Minibinder designs against an IraD/Gp25-like protein

Target, an IraD/Gp25-like domain-containing protein from Lachnospiraceae: MAVVFVGFDYMNEEIVAEIKRNVTALLETPEGSCPGDRAYGISFDFVDMPINVAKNLAALSVIDKLEVYEPRVELKEITTETDLESGHLKNIYLIGPNKDYEETEADEE

Starting minibinder, 64 residues: SNYPYNFFDFSDPSEEAIREYLSEDELMIEILRKGKKTKAQRKFLRWYLENRKENRKKLKELLQ

Folding the sequences together gives this model.
């Protein structure tokens, strides 16, 4: 799996680095593998479904988990590439800022 | 509208590709309508339905 971050140029670099670490950790962790929080991470139960169905369910899982674990971002797009060396498909997640979060968080902090 | 996650590739509009898209679309709708939904899942469903309208409109134009 690969993650691409877009649209963060306006944000503080240390904050962007924190966001990237949090998203990468979340998306690389299998759901249920974290003893302290079994909901943390991403489920892959749908990998045997037709490719566009699997891609949409992966998107849904990512959207659901980002809203809980790193709400400062949102998923913009998933694309699928063939890894020429392995011959396997890999998903590329395009992650950008969540405009709704910045408005809400400013009021609370 | 924003990004479709079940996107038809209109550069290859063969009958087989169209039928595969429609079959996957029907399966997606069946899955998305089941059960209770979180806020994120409702937001995703709205985006999926919007993309679906655009794709089906383009398919109708290709078939006419």
């Amino acid at each position: 799996m690969a993650v691409v971050f877009v649209g963060f140029d306006y944000m503080n670099e240390e904050i962007v680095a924190e966001i990237k670490r949090n998203v990468t950790a979340l998306l690389e962790t299998p759901e249920g593998s974290c003893p302290g929080d079994r909901a943390y991470g991403i489920s892959f139960d749908f990998v045997d479904m037709p490719i566009n169905v699997a891609k949409n369910l992966a998107a849904l899982s990512v959207i659901d988990k980002l809203e809980v674990y790193e709400p400062r971002v949102e998923l913009k797009e998933i694309t699928t590439e063939t890894d020429l060396e392995s011959g396997h498909l890999k998903n590329i997640y395009l992650i950008g800022p969540n405009k709704d979060y910045e408005e809400t968080e400013a009021d609370e902090e | 509208s924003n990004y479709p996650y079940n996107f038809f590739d209109f550069s290859d509009p063969s009958e087989e590709a169209i039928r595969e898209y429609l079959s996957e679309d029907e399966l997606m709708i069946e899955i998305l309508r089941k059960g209770k939904k979180t806020k994120a899942q409702r937001k995703f469903l709205r985006w999926y339905l919007e993309n679906r309208k655009e794709n089906r409109k383009k398919l109708k134009e290709l078939l006419q």

The site centred on the target's helical residues I51 to E67, with loop residues M49 and P50 and strand residues E74 to I78 alongside. The starting binder lay against it with two helices and an N-terminal loop. All structures and outcomes here were computed by a prediction model, and no binding was measured. Each design was made from, and compared with, the best one so far, called the parent sequence.

Design 1. Q41R gave a far better predicted binder. In the binder's second helix, Q41 had packed on target L60. Arginine kept that contact and added a salt bridge to target D64, probably because its long side chain can lie along a leucine while delivering a positive charge to an acid. The mutation was carried forward.

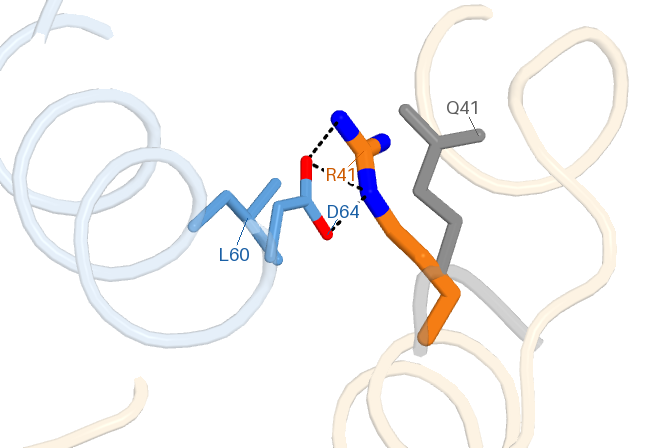
Q41R with target L60 and D64, showing the old side chain in gray, the new one in orange and target residues in blue. These views use one predicted model apiece and draw its polar contacts as dashes; the text counts only contacts that most of the models share.

Design 2. With W47Y, also in the second helix, the design was a better predicted binder. Neither ring touched the target consistently, so any effect was presumably indirect. The binder shifted, with its Y3 gaining a hydrogen bond to the backbone of target I78 and its F7 packing on target N52 and K55. This became the parent sequence.

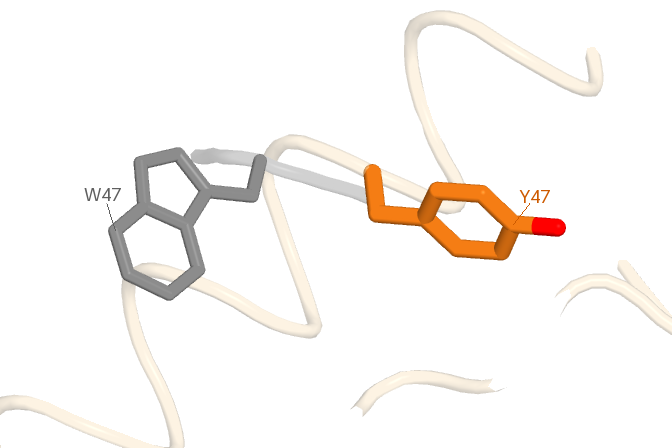
W47Y in an overlay of the two binders, with no target residue near enough to draw.

Design 3. F44L made a far poorer predicted binder. The second-helix phenylalanine had rested on target N56 and L60. In a shifted pose, leucine kept L60 but exchanged N56 for target I78 and Y93, while binder Y3 lost target A59, L75 and E77. The flat ring may have been needed to seat the helix.

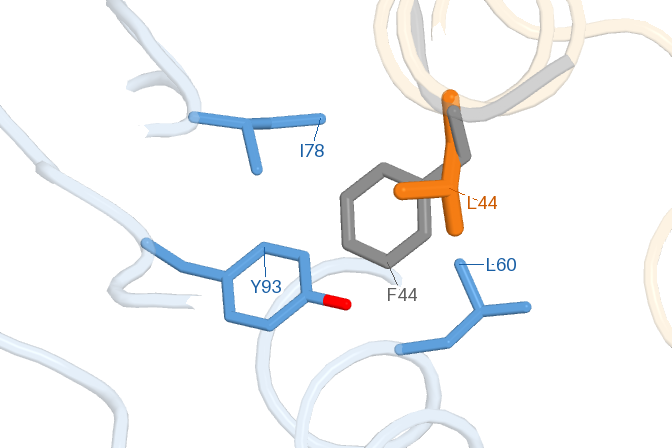
F44L in overlay, with target L60, I78 and Y93.

Design 4. Y3F and A17S together produced a better predicted binder. In the N-terminal loop, phenylalanine gave up tyrosine's hydrogen bond to the target I78 backbone but added packing on target I63 and K76, and binder Y5 took over the bond. Position 17, in the first helix, made no lasting contact in either form. A nonpolar ring plausibly suited this largely hydrophobic patch, but neither mutation was tested alone. Both were kept.

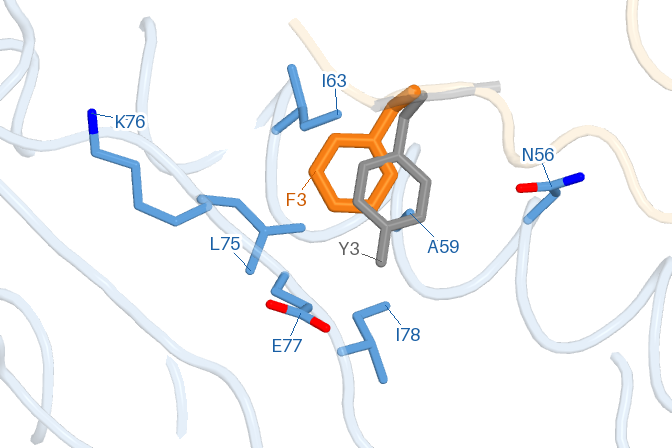
Y3F with target A59, I63 and L75 to I78.

Design 5. The pair F3Y and P4D was a far poorer predicted binder. The restored tyrosine lost target I78, and position 4 went from grazing target N56 to grazing target K76. Binder Y5 lost its hydrogen bonds to target N56 and I78. Removing proline may have loosened the loop, though the two mutations could not be separated.

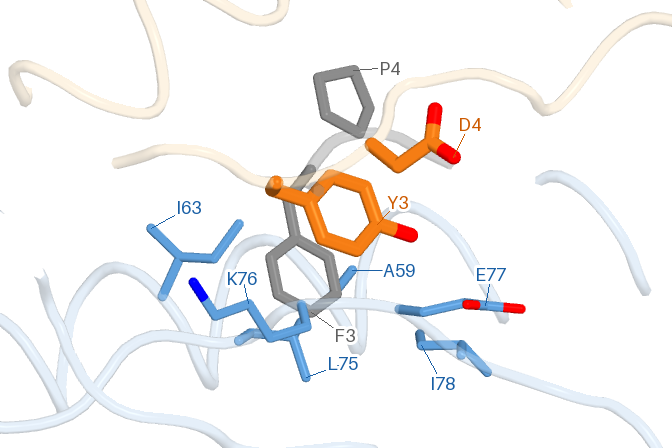
F3Y and P4D in overlay, with target A59, I63 and L75 to I78.

Design 6. A40Y yielded a better predicted binder. Near the start of the second helix, alanine had touched only target I63. Tyrosine packed on target I63, D64 and E67, with a backbone hydrogen bond to D64 and another hydrogen bond to E67, so a ring with a polar tip seemed to suit this mixed surface. The pose shifted: binder Y5 took over target A59 and L75 from F3, and binder P4 settled on target I63. This was the new parent sequence.

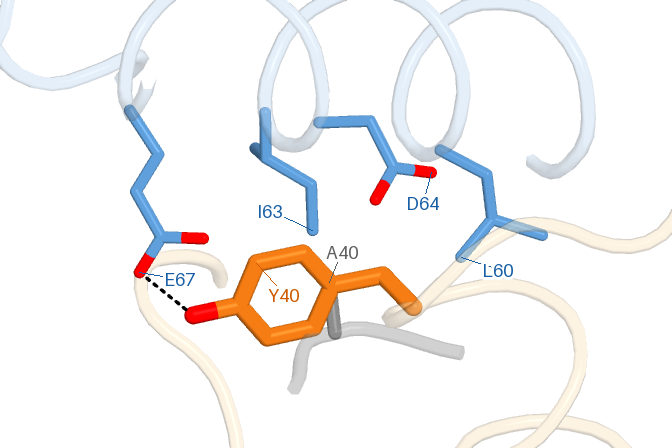
A40Y with target L60, I63, D64 and E67.

Design 7. Y5V resulted in a far poorer predicted binder. The loop tyrosine had covered target A59, L75, K76 and E77, whereas valine made only a backbone hydrogen bond to target N56. The binder moved, and its P4 and F7 also lost contacts. Valine was probably too short to span the gap between the target's helix and strand.

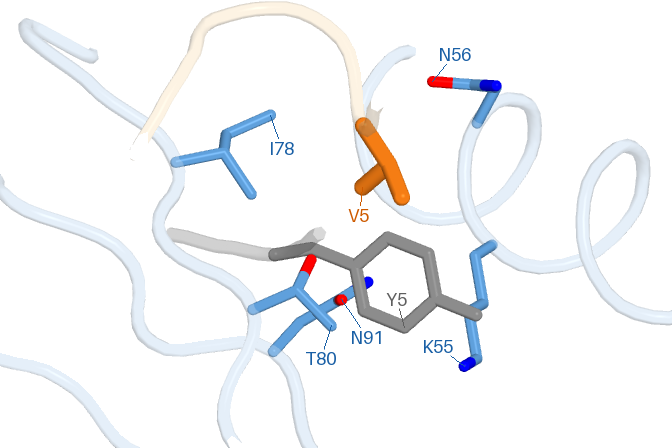
Y5V in overlay, with target K55, N56 and I78.

Design 8. Combining Y21L and I31V in the first helix gave a poorer predicted binder. L21 packed on target N52, which tyrosine had only brushed, and V31 retained isoleucine's contacts with target M49 and L57. Elsewhere, binder E20 lost target I51 and binder M28 lost target L57. Smaller side chains may have weakened the helix's fit, but the contacts did not single out either mutation.

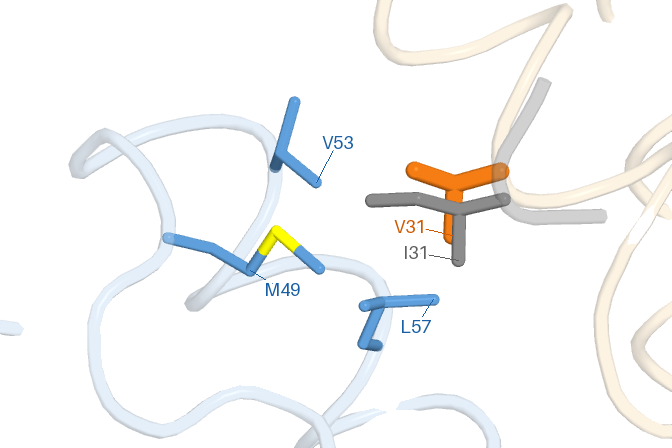
I31V with target M49, V53 and L57.

Design 9. The F7I variant was a far poorer predicted binder. From the N-terminal loop, phenylalanine had lain across target N56, A59, L60 and I63, while isoleucine hardly reached N56. As both are hydrophobic, the ring's size and shape were probably what mattered.

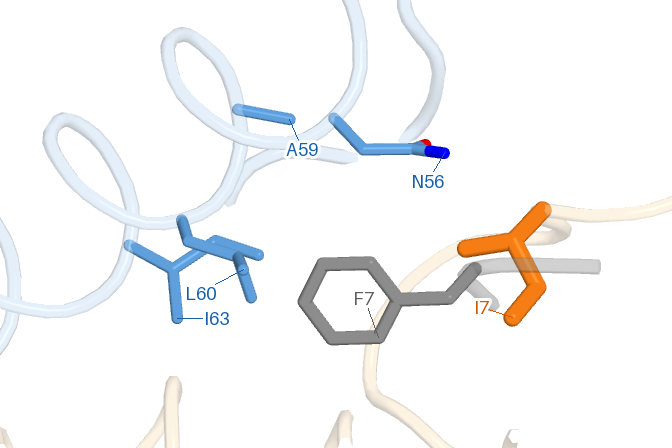
F7I with target N56, A59, L60 and I63.

Design 10. Y40D led to a far poorer predicted binder. Aspartate still touched target I63, but lost tyrosine's packing and hydrogen bonds with target D64 and E67. It also sat close to the negative charges of target E67 and E74, making repulsion a likely contributor. The pose shifted, and binder P4 and Y5 lost contacts.

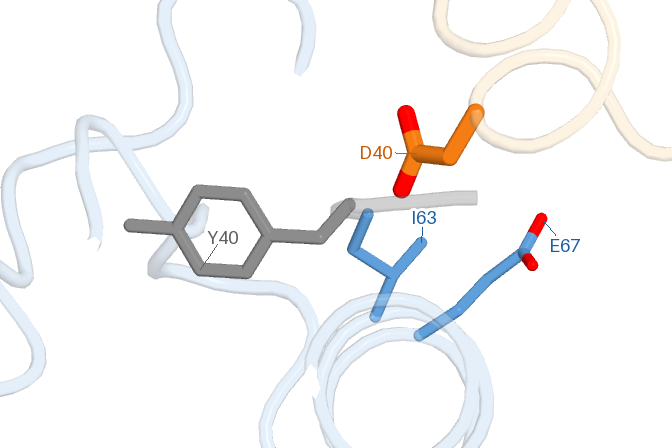
Y40D in overlay, with target I63 and E67.

Design 11. M28V with F44D was a far poorer predicted binder, and the model could not place it reliably. In the parent sequence, first-helix M28 had packed on target V53, N56 and L57, and F44 on target N56 and L60. Shortening one side chain and charging the other probably undermined the hydrophobic centre, though their separate effects were unknown.

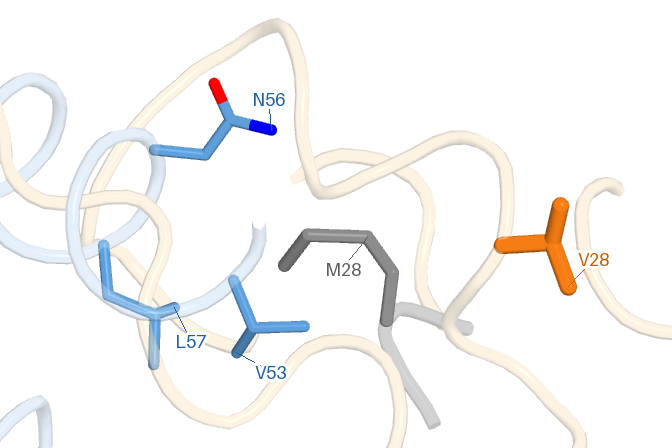
M28V laid onto the parent pose, with target V53, N56 and L57.

Design 12. Y40E plus F44Y made a poorer predicted binder. In a shifted pose, E40 packed on target L60 and I63 but lacked tyrosine's bonds to target D64 and E67. Y44 kept phenylalanine's contacts and added a hydrogen bond to the target N56 backbone. An acid at position 40 would fit the result of design 10, but F44Y was never tested alone.

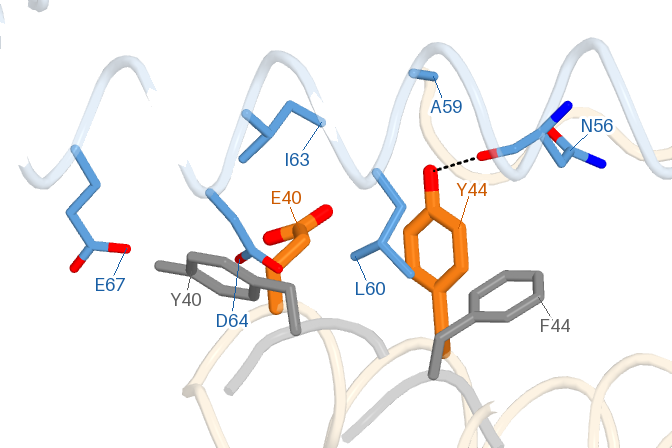
Y40E and F44Y with target N56, L60, I63, D64 and E67.

Design 13. R41M gave a far poorer predicted binder, with no dependable placement on the target. By this stage arginine paired with target D45 rather than D64, while still packing on target L60. Methionine offers length without charge, so this result and design 1 both suggested that the positive charge mattered.

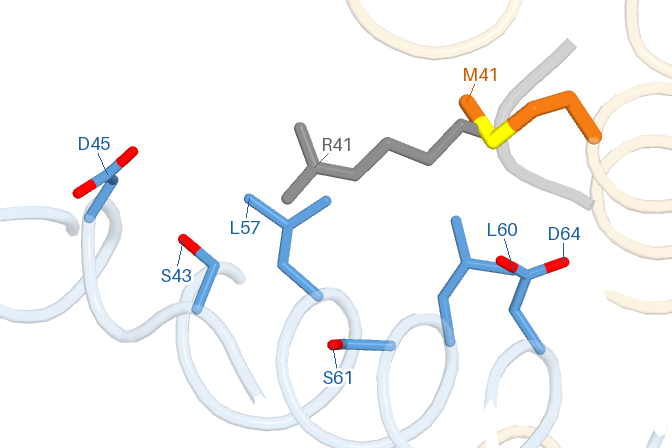
R41M with target D45, L57, L60 and D64.

Design 14. After P4R, the design was a far poorer predicted binder and its pose was uncertain. Proline had packed on target I63. Because proline also restricts the backbone, it may have held the loop in a shape that presented Y5 and F7 to the target.

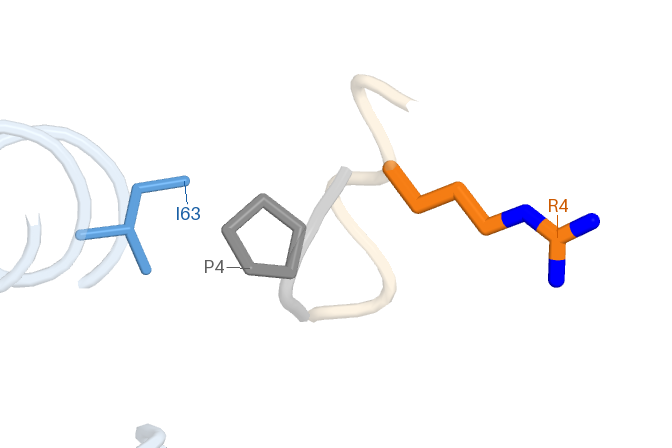
P4R laid onto the parent pose, with target I63.

Design 15. K39E produced a far poorer predicted binder. The second-helix lysine had packed on target E67 and formed a salt bridge with it, whereas glutamate found no stable partner. The binder shifted and its P4 and Y5 lost contacts. Reversing the charge probably replaced attraction with repulsion.

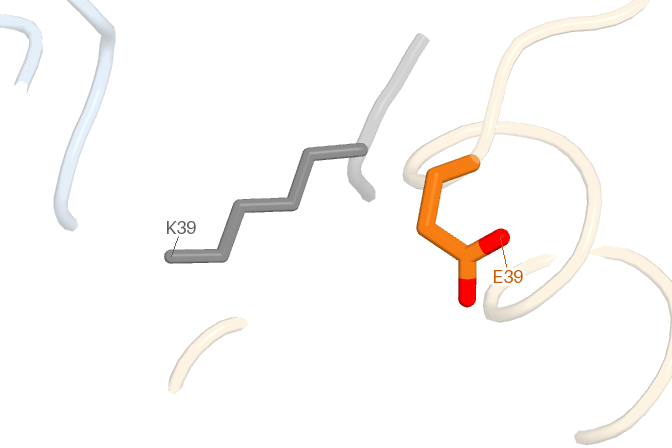
K39E in overlay, with no target residue near enough to draw.

Design 16. P4M was a far poorer predicted binder, with no reliable pose. Methionine could in principle replace proline's nonpolar contact with target I63, so the result pointed toward a need for proline's compact shape or rigidity.

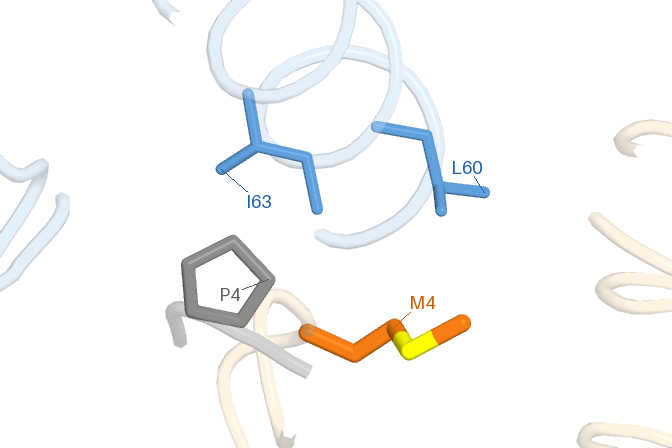
P4M laid onto the parent pose, with target L60 and I63.

Design 17. P4N and E24V together yielded a far poorer predicted binder that could not be positioned with confidence. Besides removing the loop proline, the pair removed a first-helix glutamate that had packed on target P50 and N52 and hydrogen-bonded to the backbone of target N52 and V53. Either loss might have been enough.

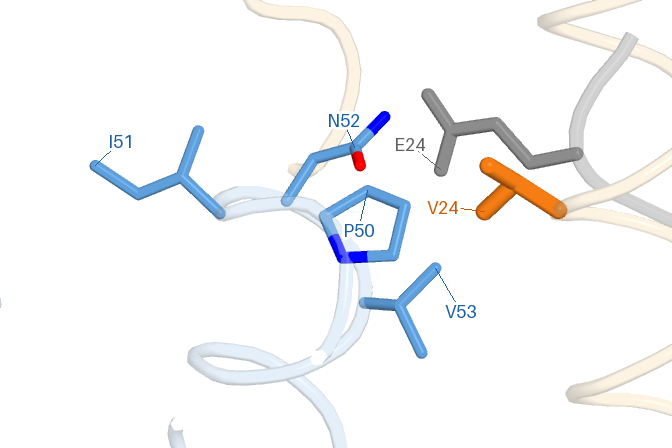
E24V from the double mutant, with target P50 to V53.

Design 18. E24V alone made a far poorer predicted binder. In a shifted pose, valine packed only on target V53, and both hydrogen bonds to the target backbone were gone. Glutamate probably capped exposed backbone NH groups at the start of the target helix, which a nonpolar side chain cannot do.

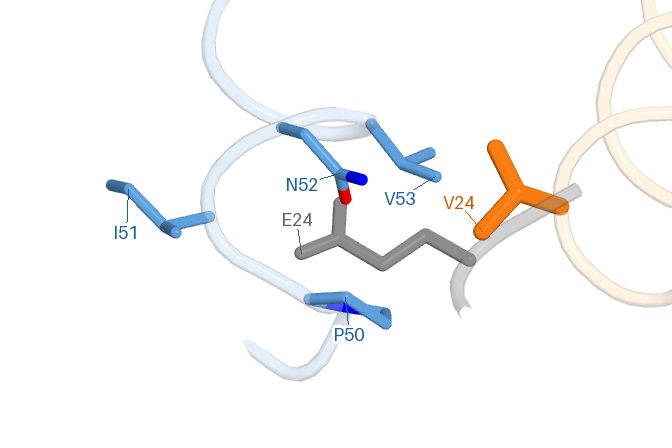
E24V with target P50, I51, N52 and V53.

The best design overall was design 6, carrying Y3F, A17S, A40Y, Q41R and W47Y. It was a far better predicted binder than the start, and its interface was modelled with confidence.

Final sequence: SNFPYNFFDFSDPSEESIREYLSEDELMIEILRKGKKTKYRRKFLRYYLENRKENRKKLKELLQ

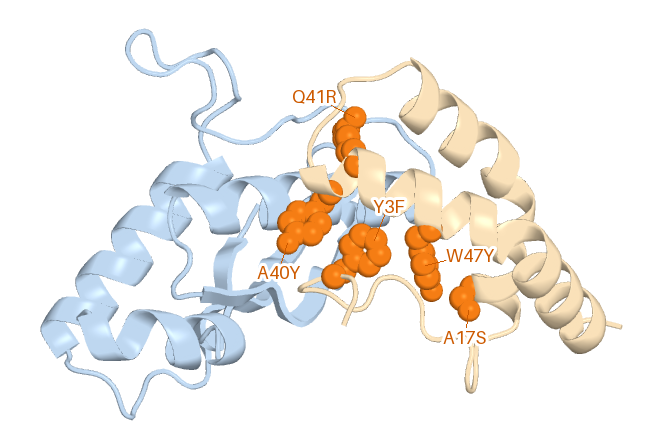
The final complex, with the target in pale blue, the binder in pale orange and side chains that differ from the start as orange spheres.

Against this target, the predictions favored aromatic rings at binder positions 5, 7 and 44, covering the target's N56, A59, L60 and I63 and its strand from L75 to E77. Binder L27, M28 and I31 extended the nonpolar contact over target M49, P50, V53 and L57, although none was tested alone. At the acidic edge, the favored binder residues were K39 facing target E67, Y40 across target I63, D64 and E67, and R41 within reach of target D45 or D64. The predictions also favored proline at binder position 4 and a hydrogen-bond acceptor, E24, against the backbone of target N52 and V53. They weighed against smaller aliphatic residues in place of the rings, any tested replacement for P4, a nonpolar residue at 24, an uncharged one at 41, and acids at 39 or 40.